# Shaping a minibinder against a short-chain dehydrogenase/reductase

The starting design is a helical minibinder of 76 residues, set against a short-chain dehydrogenase/reductase (SDR) from Rhodospirillales.

Target sequence: MRAVVIGASAGLGLALAEELARRGDRLLLVARDGRDLDASARDLSLRYGTEVDWLAADLGLEDASGLAQAMVGRLGGIDAAFLVAGLGDDADDGAMAESLLRRLAAVNFTGPVAVINALLPDLLRSSPEAHLIGIGSVAAIRGRSRNMVYGAAKRGLEFYFEALRHRLSGTGCSVQFYRVGFMDTTMLGNRTAGLLVASPASIARKIVARLGKRRGMAYLPRWWGLIALGLRLLPWALYRRLKI

Starting design: MLLLLLLASLGGEEGPVVAAVALIVVILDPNGDYSADDVVDFARRMYRYVEENDDLDDEELERRFFEEYRRYFRRR

A model of the two together, with the target as the first chain:
Amino acid sequence: MRAVVIGASAGLGLALAEELARRGDRLLLVARDGRDLDASARDLSLRYGTEVDWLAADLGLEDASGLAQAMVGRLGGIDAAFLVAGLGDDADDGAMAESLLRRLAAVNFTGPVAVINALLPDLLRSSPEAHLIGIGSVAAIRGRSRNMVYGAAKRGLEFYFEALRHRLSGTGCSVQFYRVGFMDTTMLGNRTAGLLVASPASIARKIVARLGKRRGMAYLPRWWGLIALGLRLLPWALYRRLKI
Amino acid sequence: MLLLLLLASLGGEEGPVVAAVALIVVILDPNGDYSADDVVDFARRMYRYVEENDDLDDEELERRFFEEYRRYFRRR
């Protein structure tokens, strides 16, 4: 399988790249910093004996059409795309500078959507078995005074993936979107969830094991679905009092 | 209430989930004829159910939650 992992330099993206390399898949790693990508690509290629290439790109700045062409060119076609890139900021509480606000929206939503849209023709050409995987966040369950732009962007990305799943229904391209809980990454900022932290490796294994399954939208770990249900059902009179 | 939920989680990774499910039960039927032990037992059942059914998507999880909720509390 020829796969691109967008956001592959660390965390879940790197864990996904490792799981795919272990399968013998041909990989393209995409993230901002080429030095980290080069080291990771060489390490995975050496350990698993598969072709691992890399491409430095910033989803907030790139021409999406040119980037998609480069991805397909490096792989010689494309069978799967994993959209894992994300950017958060502690100042995301409604008072952040406009330039940072626009950057969070671009990296988490408009850039990813533009790249996926440009990749669709090549994903559909590689049928019968293509895969498109998006990564959301439990921060997008219900609006709150933290991660405001990030949460909105990830909610929008979730809607876009739901629309993609509908559009690609009956094709050979599966569409899946995973809302992930807190992980041992730089995005972790919730002390109340210390025991709720999942390893990126365990989440990556679950995602790869479910490739081509008919399930479209899910929480990982699954029990976050129960917490999310509680948050969605909570009356506003009580929700407004939460300091989350 | 949130502090009590956090304290309940000190015993393991299921604690926060159990607290969330217990809150759902109280929200759905605040005047219901059930004990605190019934609520905790149901919450632990739902945690185990979700862990054992690793392939649930969002729509199935919610549907099965309400099915199990109605089954557990129907005659109480």
């Amino acid at each position: 399988m020829r796969a691109v992992v967008i956001g592959a330099s660390a965390g879940l993206g790197l864990a996904l790249a490792e799981e795919l390399a272990r399968r013998g898949d041909r990989l393209l790693l995409v993230a901002r910093d080429g030095r980290d990508l080069d080291a990771s690509a060489r390490d995975l290629s050496l350990r698993y004996g598969t072709e691992v290439d890399w491409l430095a790109a910033d989803l907030g700045l790139e021409d999406a059409s040119g980037l998609a062409q480069a991805m397909v060119g490096r792989l010689g076609g494309i069978d799967a795309a994993f959209l894992v890139a994300g950017l958060g900021d502690d100042a995301d509480d409604g008072a952040m500078a406009e330039s940072l606000l626009r950057r969070l929206a671009a990296v988490n939503f408009t850039g990813p959507v533009a790249v996926i849209n440009a990749l669709l023709p090549d994903l559909l050409r590689s049928s019968p078995e293509a895969h498109l995987i998006g990564i959301g966040s439990v921060a997008a369950i219900r609006g709150r005074s933290r991660n405001m732009v990030y949460g909105a962007a990830k909610r929008g990305l979730e809607f876009y993936f739901e629309a993609l799943r509908h559009r690609l229904s009956g094709t050979g391209c599966s569409v899946q979107f995973y809302r992930v809980g807190f992980m041992d990454t730089t995005m972790l900022g919730n002390r109340t969830a210390g025991l709720l932290v999942a390893s990126p490796a365990s989440i990556a294994r679950k995602i790869v094991a479910r490739l081509g399954k008919r399930r479209g939208m899910a929480y990982l770990p699954r029990w976050w679905g129960l917490i999310a249900l509680g948050l969605r059902l909570l009356p506003w009179a009580l929700y407004r009092r939460l300091k989350i | 209430m949130l502090l009590l939920l956090l304290l309940a989680s000190l015993g393991g990774e299921e604690g926060p989930v159990v607290a969330a499910v217990a809150l759902i039960v109280v929200i759905l039927d605040p005047n219901g004829d059930y004990s605190a032990d019934d609520v905790v037992d149901f919450a632990r059942r739902m945690y185990r159910y979700v862990e054992e059914n690793d392939d649930l998507d969002d729509e199935e999880l919610e549907r099965r939650f309400f099915e199990e909720y109605r089954r557990y509390f129907r005659r109480r």

The binder's second, third and fourth helices surround a largely hydrophobic target helix carrying W223, L226, I227 and L229. The acidic loop before its fourth helix lies beside target K206, R210, R215 and R222. All structures and binding outcomes here are computed, not measured.

Each step alters the template, meaning the best design so far. Substituted positions always belong to the binder.

## Step 1: L to F at position 2, E to M at position 13

L2 has no lasting target contact, and E13 grazes target L195. What do these hydrophobic replacements do?

Result: Predicted binding is essentially unchanged, and the template stays. F2 remains out of contact, while M13 only brushes target G194, V197 and W223.

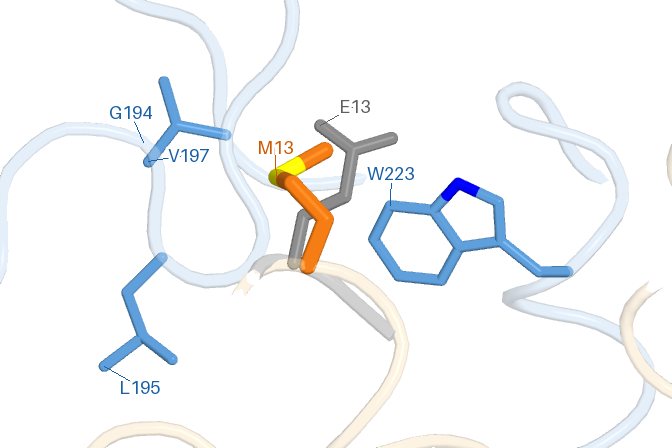
E to M at position 13 near target G194, L195, V197 and W223, with the old side chain gray, the new orange and the target blue. Dashes in these pictures mark polar contacts in a single prediction; the description keeps to bonds found in a majority of the models.

## Step 2: V to K at position 21

V21, in the second helix, rests against target L226. How does lysine fare there?

Result: The predicted loss is large, with no reliable placement of the binder. Burying a charge against leucine is the likely cost.

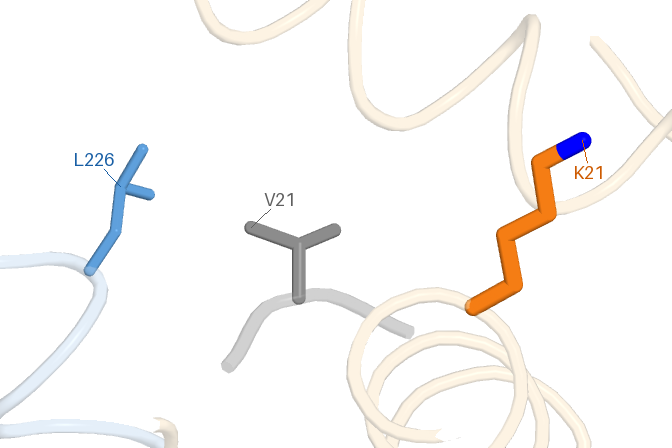
V to K at position 21, overlaid on the earlier pose beside target L226.

## Step 3: I to F at position 24, E to W at position 51

I24 lies against target L229 and G230, while E51 skims target W223. What happens with aromatics at both?

Result: The calculation strongly disfavors the pair and leaves the pose uncertain. F24 may crowd the target helix, though W51 could also be responsible.

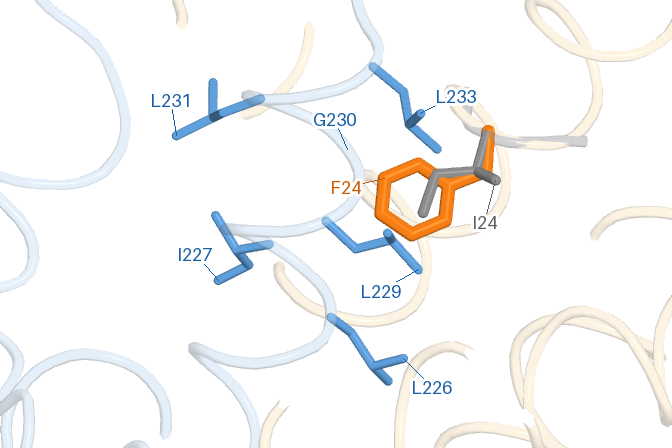
I to F at position 24 near target L226, L229, G230 and L233.

## Step 4: A to V at position 20, Y to F at position 47, D to E at position 54

A20 touches target I227, and Y47 target W223. D54 forms salt bridges with target K206 and R210, and backbone hydrogen bonds to R210 and R222. What is the effect of these conservative substitutions?

Result: Predicted binding is weaker, without a dependable pose. Extra bulk, a missing hydroxyl or a longer acid could each disturb the fit.

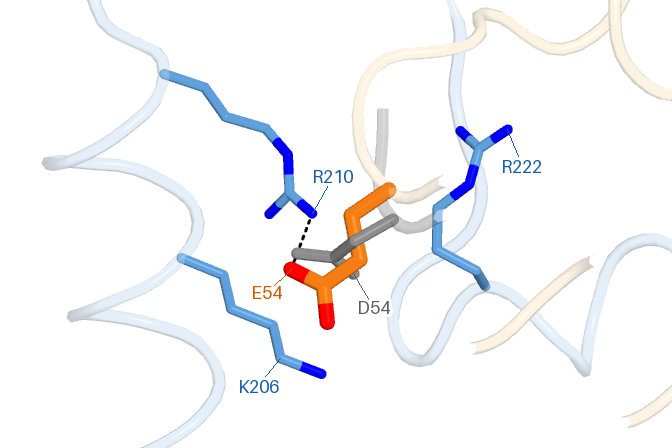
D to E at position 54 with target K206, R210 and R222.

## Step 5: Y to E at position 47

Y47, in the third helix, leans on target W223. How does an acid compare?

Result: This is a predicted loss, and the binder's placement becomes doubtful. Glutamate probably covers the tryptophan less well than a ring does.

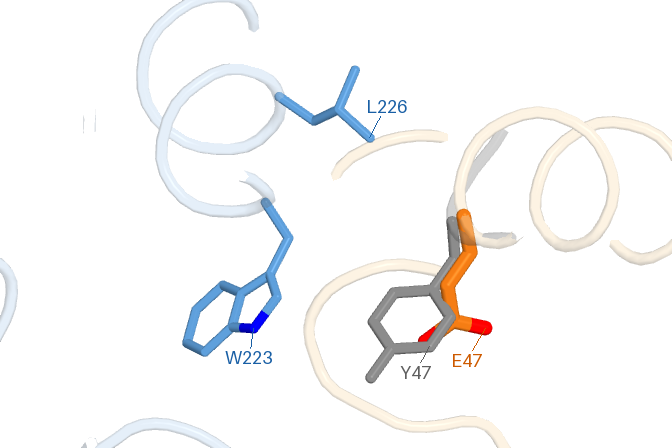
Y to E at position 47 near target W223 and L226.

## Step 6: D to N at position 58

D58 starts the fourth helix, packing against target M217 and Y219 and bonding backbone to backbone with M217. It pairs with target R179 but sits near acidic target E158. What does removing its charge do?

Result: The substitution is predicted to stabilize the complex and enters the template. N58 keeps the packing and backbone bond, losing both the salt bridge and the repulsion. A neutral side chain appears to suit this mixed environment.

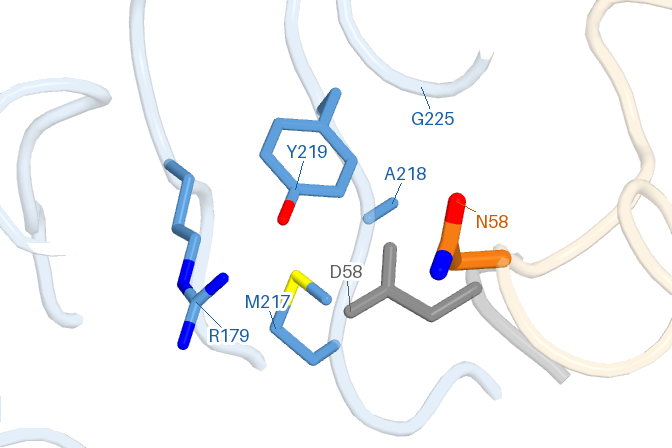
D to N at position 58 with target R179, M217 and Y219.

## Step 7: V to Y at position 17, E to F at position 51

V17 contacts target W223 and L226, and E51 just reaches that tryptophan. How do two rings affect the fit?

Result: The calculation disfavors them. Y17 keeps both partners, F51 finds none, and the loop gains contacts. However, binder V21, L23 and I24 lose packing, suggesting that added bulk displaces the second helix.

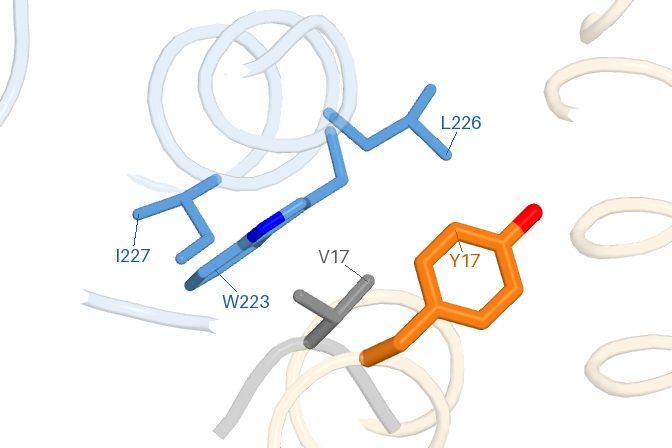
V to Y at position 17 with target W223, L226 and I227.

## Step 8: M to Q at position 46, V to A at position 50

In the third helix, M46 grazes target L226, while V50 meets target R222, W223 and L226. What follows from a more polar residue and a smaller one?

Result: A predicted gain makes this the template. Q46 packs against target L226, A50 retains target R222, and binder D54 and D57 gain contacts. Alanine may let the loop settle closer, but neither substitution is tested alone.

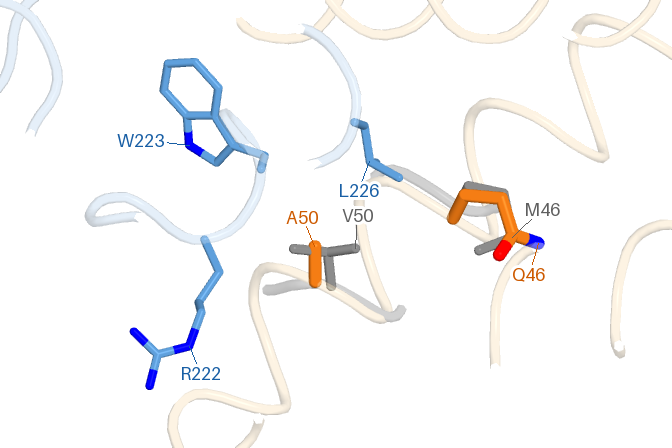
V to A at position 50 and M to Q at position 46, with target R222, W223 and L226.

## Step 9: I to T at position 27, D to N at position 55, L to M at position 61

I27 covers target L234 and P235, D55 makes a backbone hydrogen bond with target R215, and L61 brushes target R222 and G225. How does this combination fare?

Result: Predicted binding is much weaker. N55 keeps its bond and M61 packs against target G225, but T27 loses target L234. Reduced hydrophobic cover and the missing loop charge may both contribute.

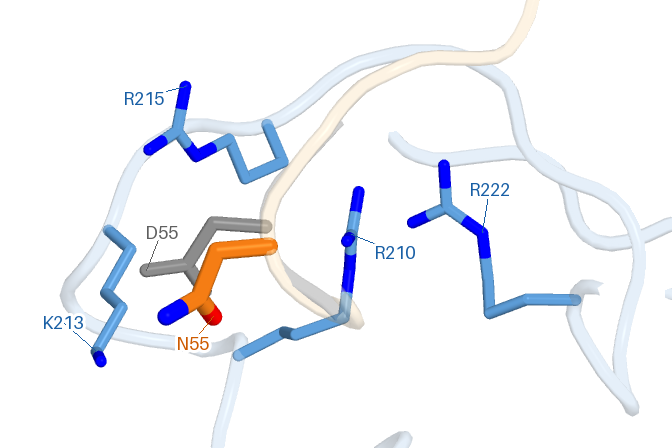
D to N at position 55 with target R210, K213, R215 and R222.

## Step 10: E to Q at position 62

E62, in the fourth helix, lies against target L229 and forms a salt bridge with target R232. What does the matching amide do?

Result: It is predicted to destabilize the complex greatly. Q62 keeps the packing but loses the bridge, and binder Q46 and D57 lose contacts too. The charge pair probably anchors this helix.

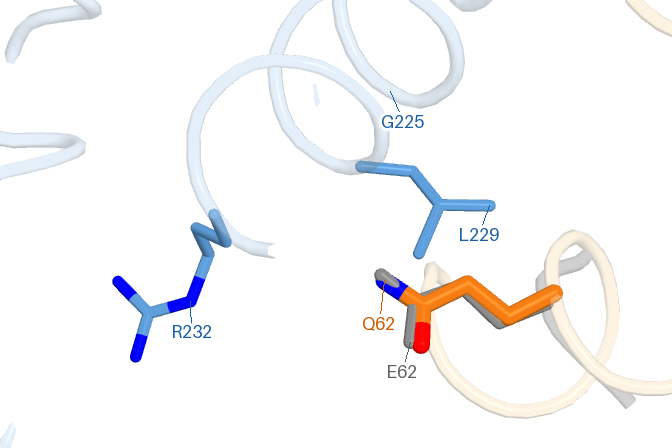
E to Q at position 62 with target G225, L229 and R232.

## Step 11: L to I at position 56

L56, in the loop, has a backbone hydrogen bond with target R222. Does side-chain branching matter?

Result: The calculation favors isoleucine, which joins the template. The bond is the same, so contacts offer no explanation; branching near the backbone may steady the loop.

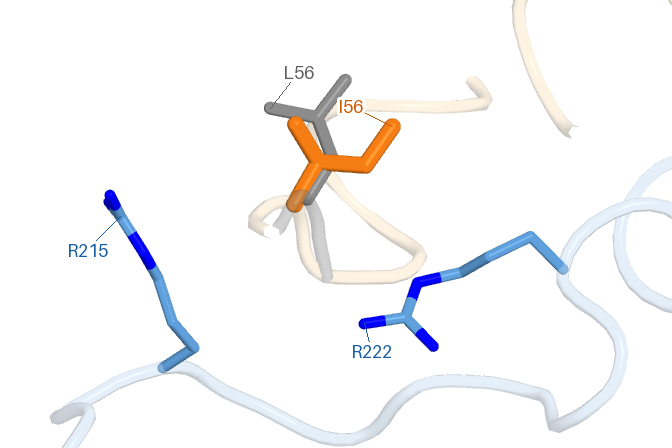
L to I at position 56 near target R215 and R222.

## Step 12: N to D at position 58

N58 packs against target M217 and Y219, sharing a backbone bond with M217. What does aspartate do in the current template?

Result: A large predicted loss follows, despite new salt bridges to target R179 and R222. Binder A50, D54 and D55 each lose a contact, so the charge may pull the loop out of position. This agrees with step 6.

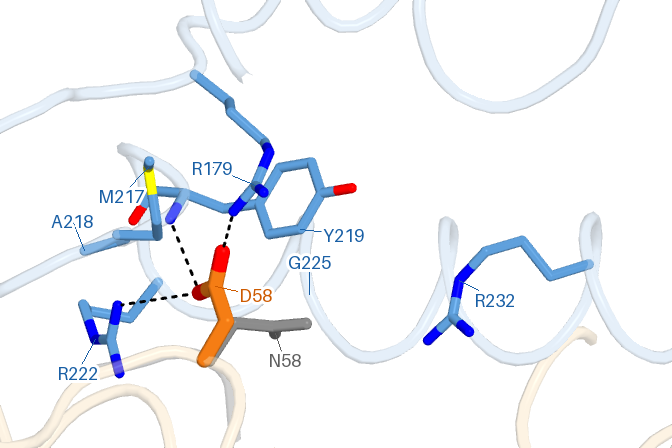
N to D at position 58 with target R179, M217, Y219 and R222.

## Step 13: D to L at position 55, D to I at position 57

D55 now forms salt bridges with target K213 and R215. D57 rests on target R215 and G216, hydrogen bonding to the glycine's backbone. How do hydrophobic side chains compare?

Result: They are heavily disfavored by the calculation, and no trustworthy pose emerges. Hydrocarbon side chains likely cannot replace these polar interactions.

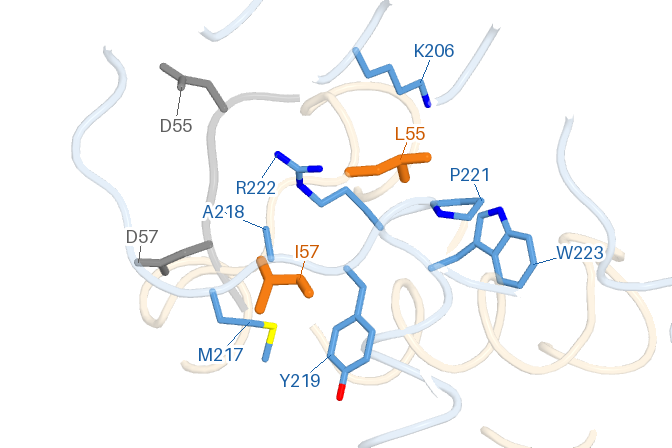
D to I at position 57 and D to L at position 55, overlaid on the earlier pose near target K206, M217, Y219 and R222.

## Step 14: Y to K at position 47, D to N at position 55

Y47 contacts target W223, and D55 pairs with target K213 and R215. What does a shift toward positive charge do?

Result: Predicted binding is weaker. K47 still touches the tryptophan and N55 keeps a backbone bond to target R215, but the salt bridges vanish. Either substitution may suit this basic surface poorly.

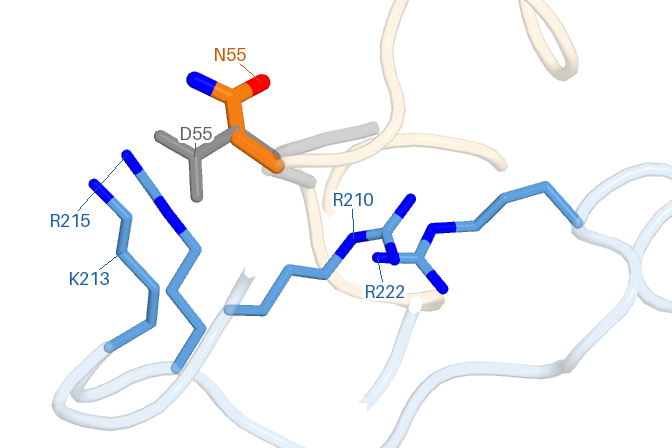
D to N at position 55 beside target K213 and R215.

## Step 15: E to L at position 13, I to W at position 24, D to N at position 57

Here E13 packs and hydrogen bonds with target W223, I24 meets target L229, G230 and L233, and D57 engages target R215 and G216. What is the combined effect?

Result: The predicted loss is large. L13 moves to target L196, W24 bonds to the backbone of target L226, and N57 to that of target R215. Binder P16, V17 and A20 lose packing, perhaps because tryptophan wedges the helices apart.

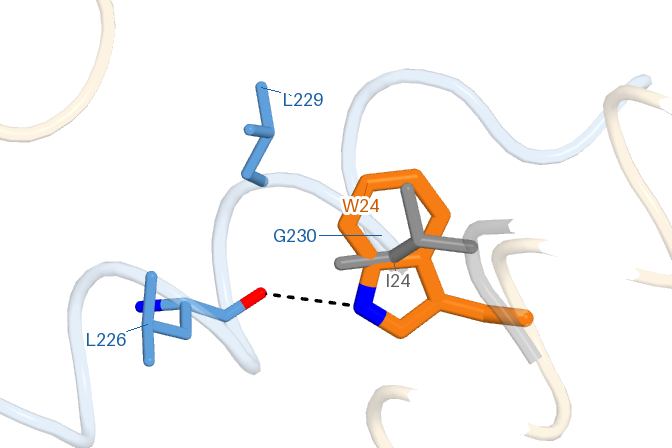
I to W at position 24 with target L226, L229 and G230, the old binder overlaid on the new pose.

## Step 16: P to V at position 16, N to D at position 31

P16 touches target L196, while N31 sits in a loop without lasting target contact. Do these substitutions register?

Result: Predicted binding holds about level, so neither is kept. V16 touches the same leucine, and D31 finds no partner.

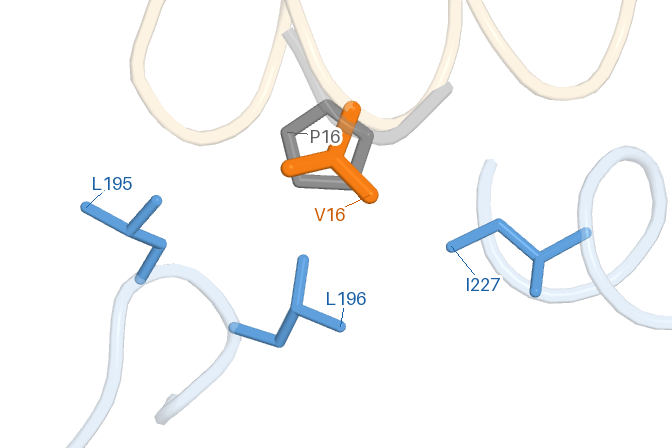
P to V at position 16 near target L195, L196 and I227.

## Step 17: L to A at position 7, E to P at position 13, P to V at position 16

L7 makes no lasting target contact, E13 bonds to and packs against target W223, and P16 meets target L196. What does moving the proline earlier, while trimming L7, achieve?

Result: The set is predicted to stabilize the complex and is kept. P13 rests on target W223, V16 reaches both target L195 and L196, and A7 stays out of contact. Proline may fit better near the helix's start. Step 16 suggests valine is insufficient alone, but the credit cannot be divided.

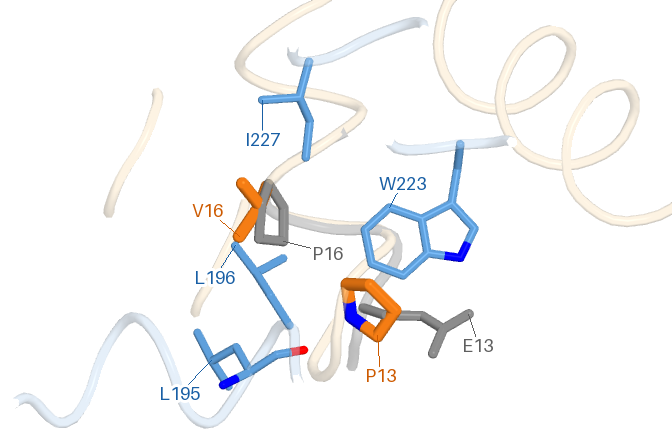
P to V at position 16 and E to P at position 13, with target L195, L196, W223 and I227.

## What this target wants from a binder

The step 17 design is the best overall, with a confidently modeled interface and much stronger predicted binding than the start.

Final design: MLLLLLAASLGGPEGVVVAAVALIVVILDPNGDYSADDVVDFARRQYRYAEENDDIDNEELERRFFEEYRRYFRRR

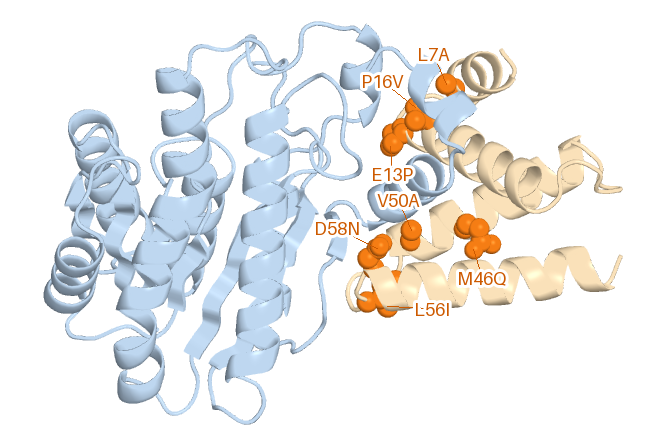
The final complex, target pale blue and binder pale orange, with side chains that differ from the start as orange spheres.

The predictions favor compact hydrophobic residues along the binder's second helix: V17, A20, V21, I24 and I27 cover the target from W223 to P235, while V16 meets target L195 and L196. They also favor binder Y47 against target W223, Q46 together with A50, and I56 in the loop.

Charge is favored selectively. Binder E62 pairs with target R232, and the loop keeps D54, D55 and D57 beside the basic patch, although these aspartates are only changed in combinations. Position 58 does better as neutral asparagine.

The calculations argue against lysine at position 21, glutamate at 47, aspartate at 58 and neutralizing 62. Less conclusively, they discourage aromatics at 17 or 24 and a hydrophobic loop.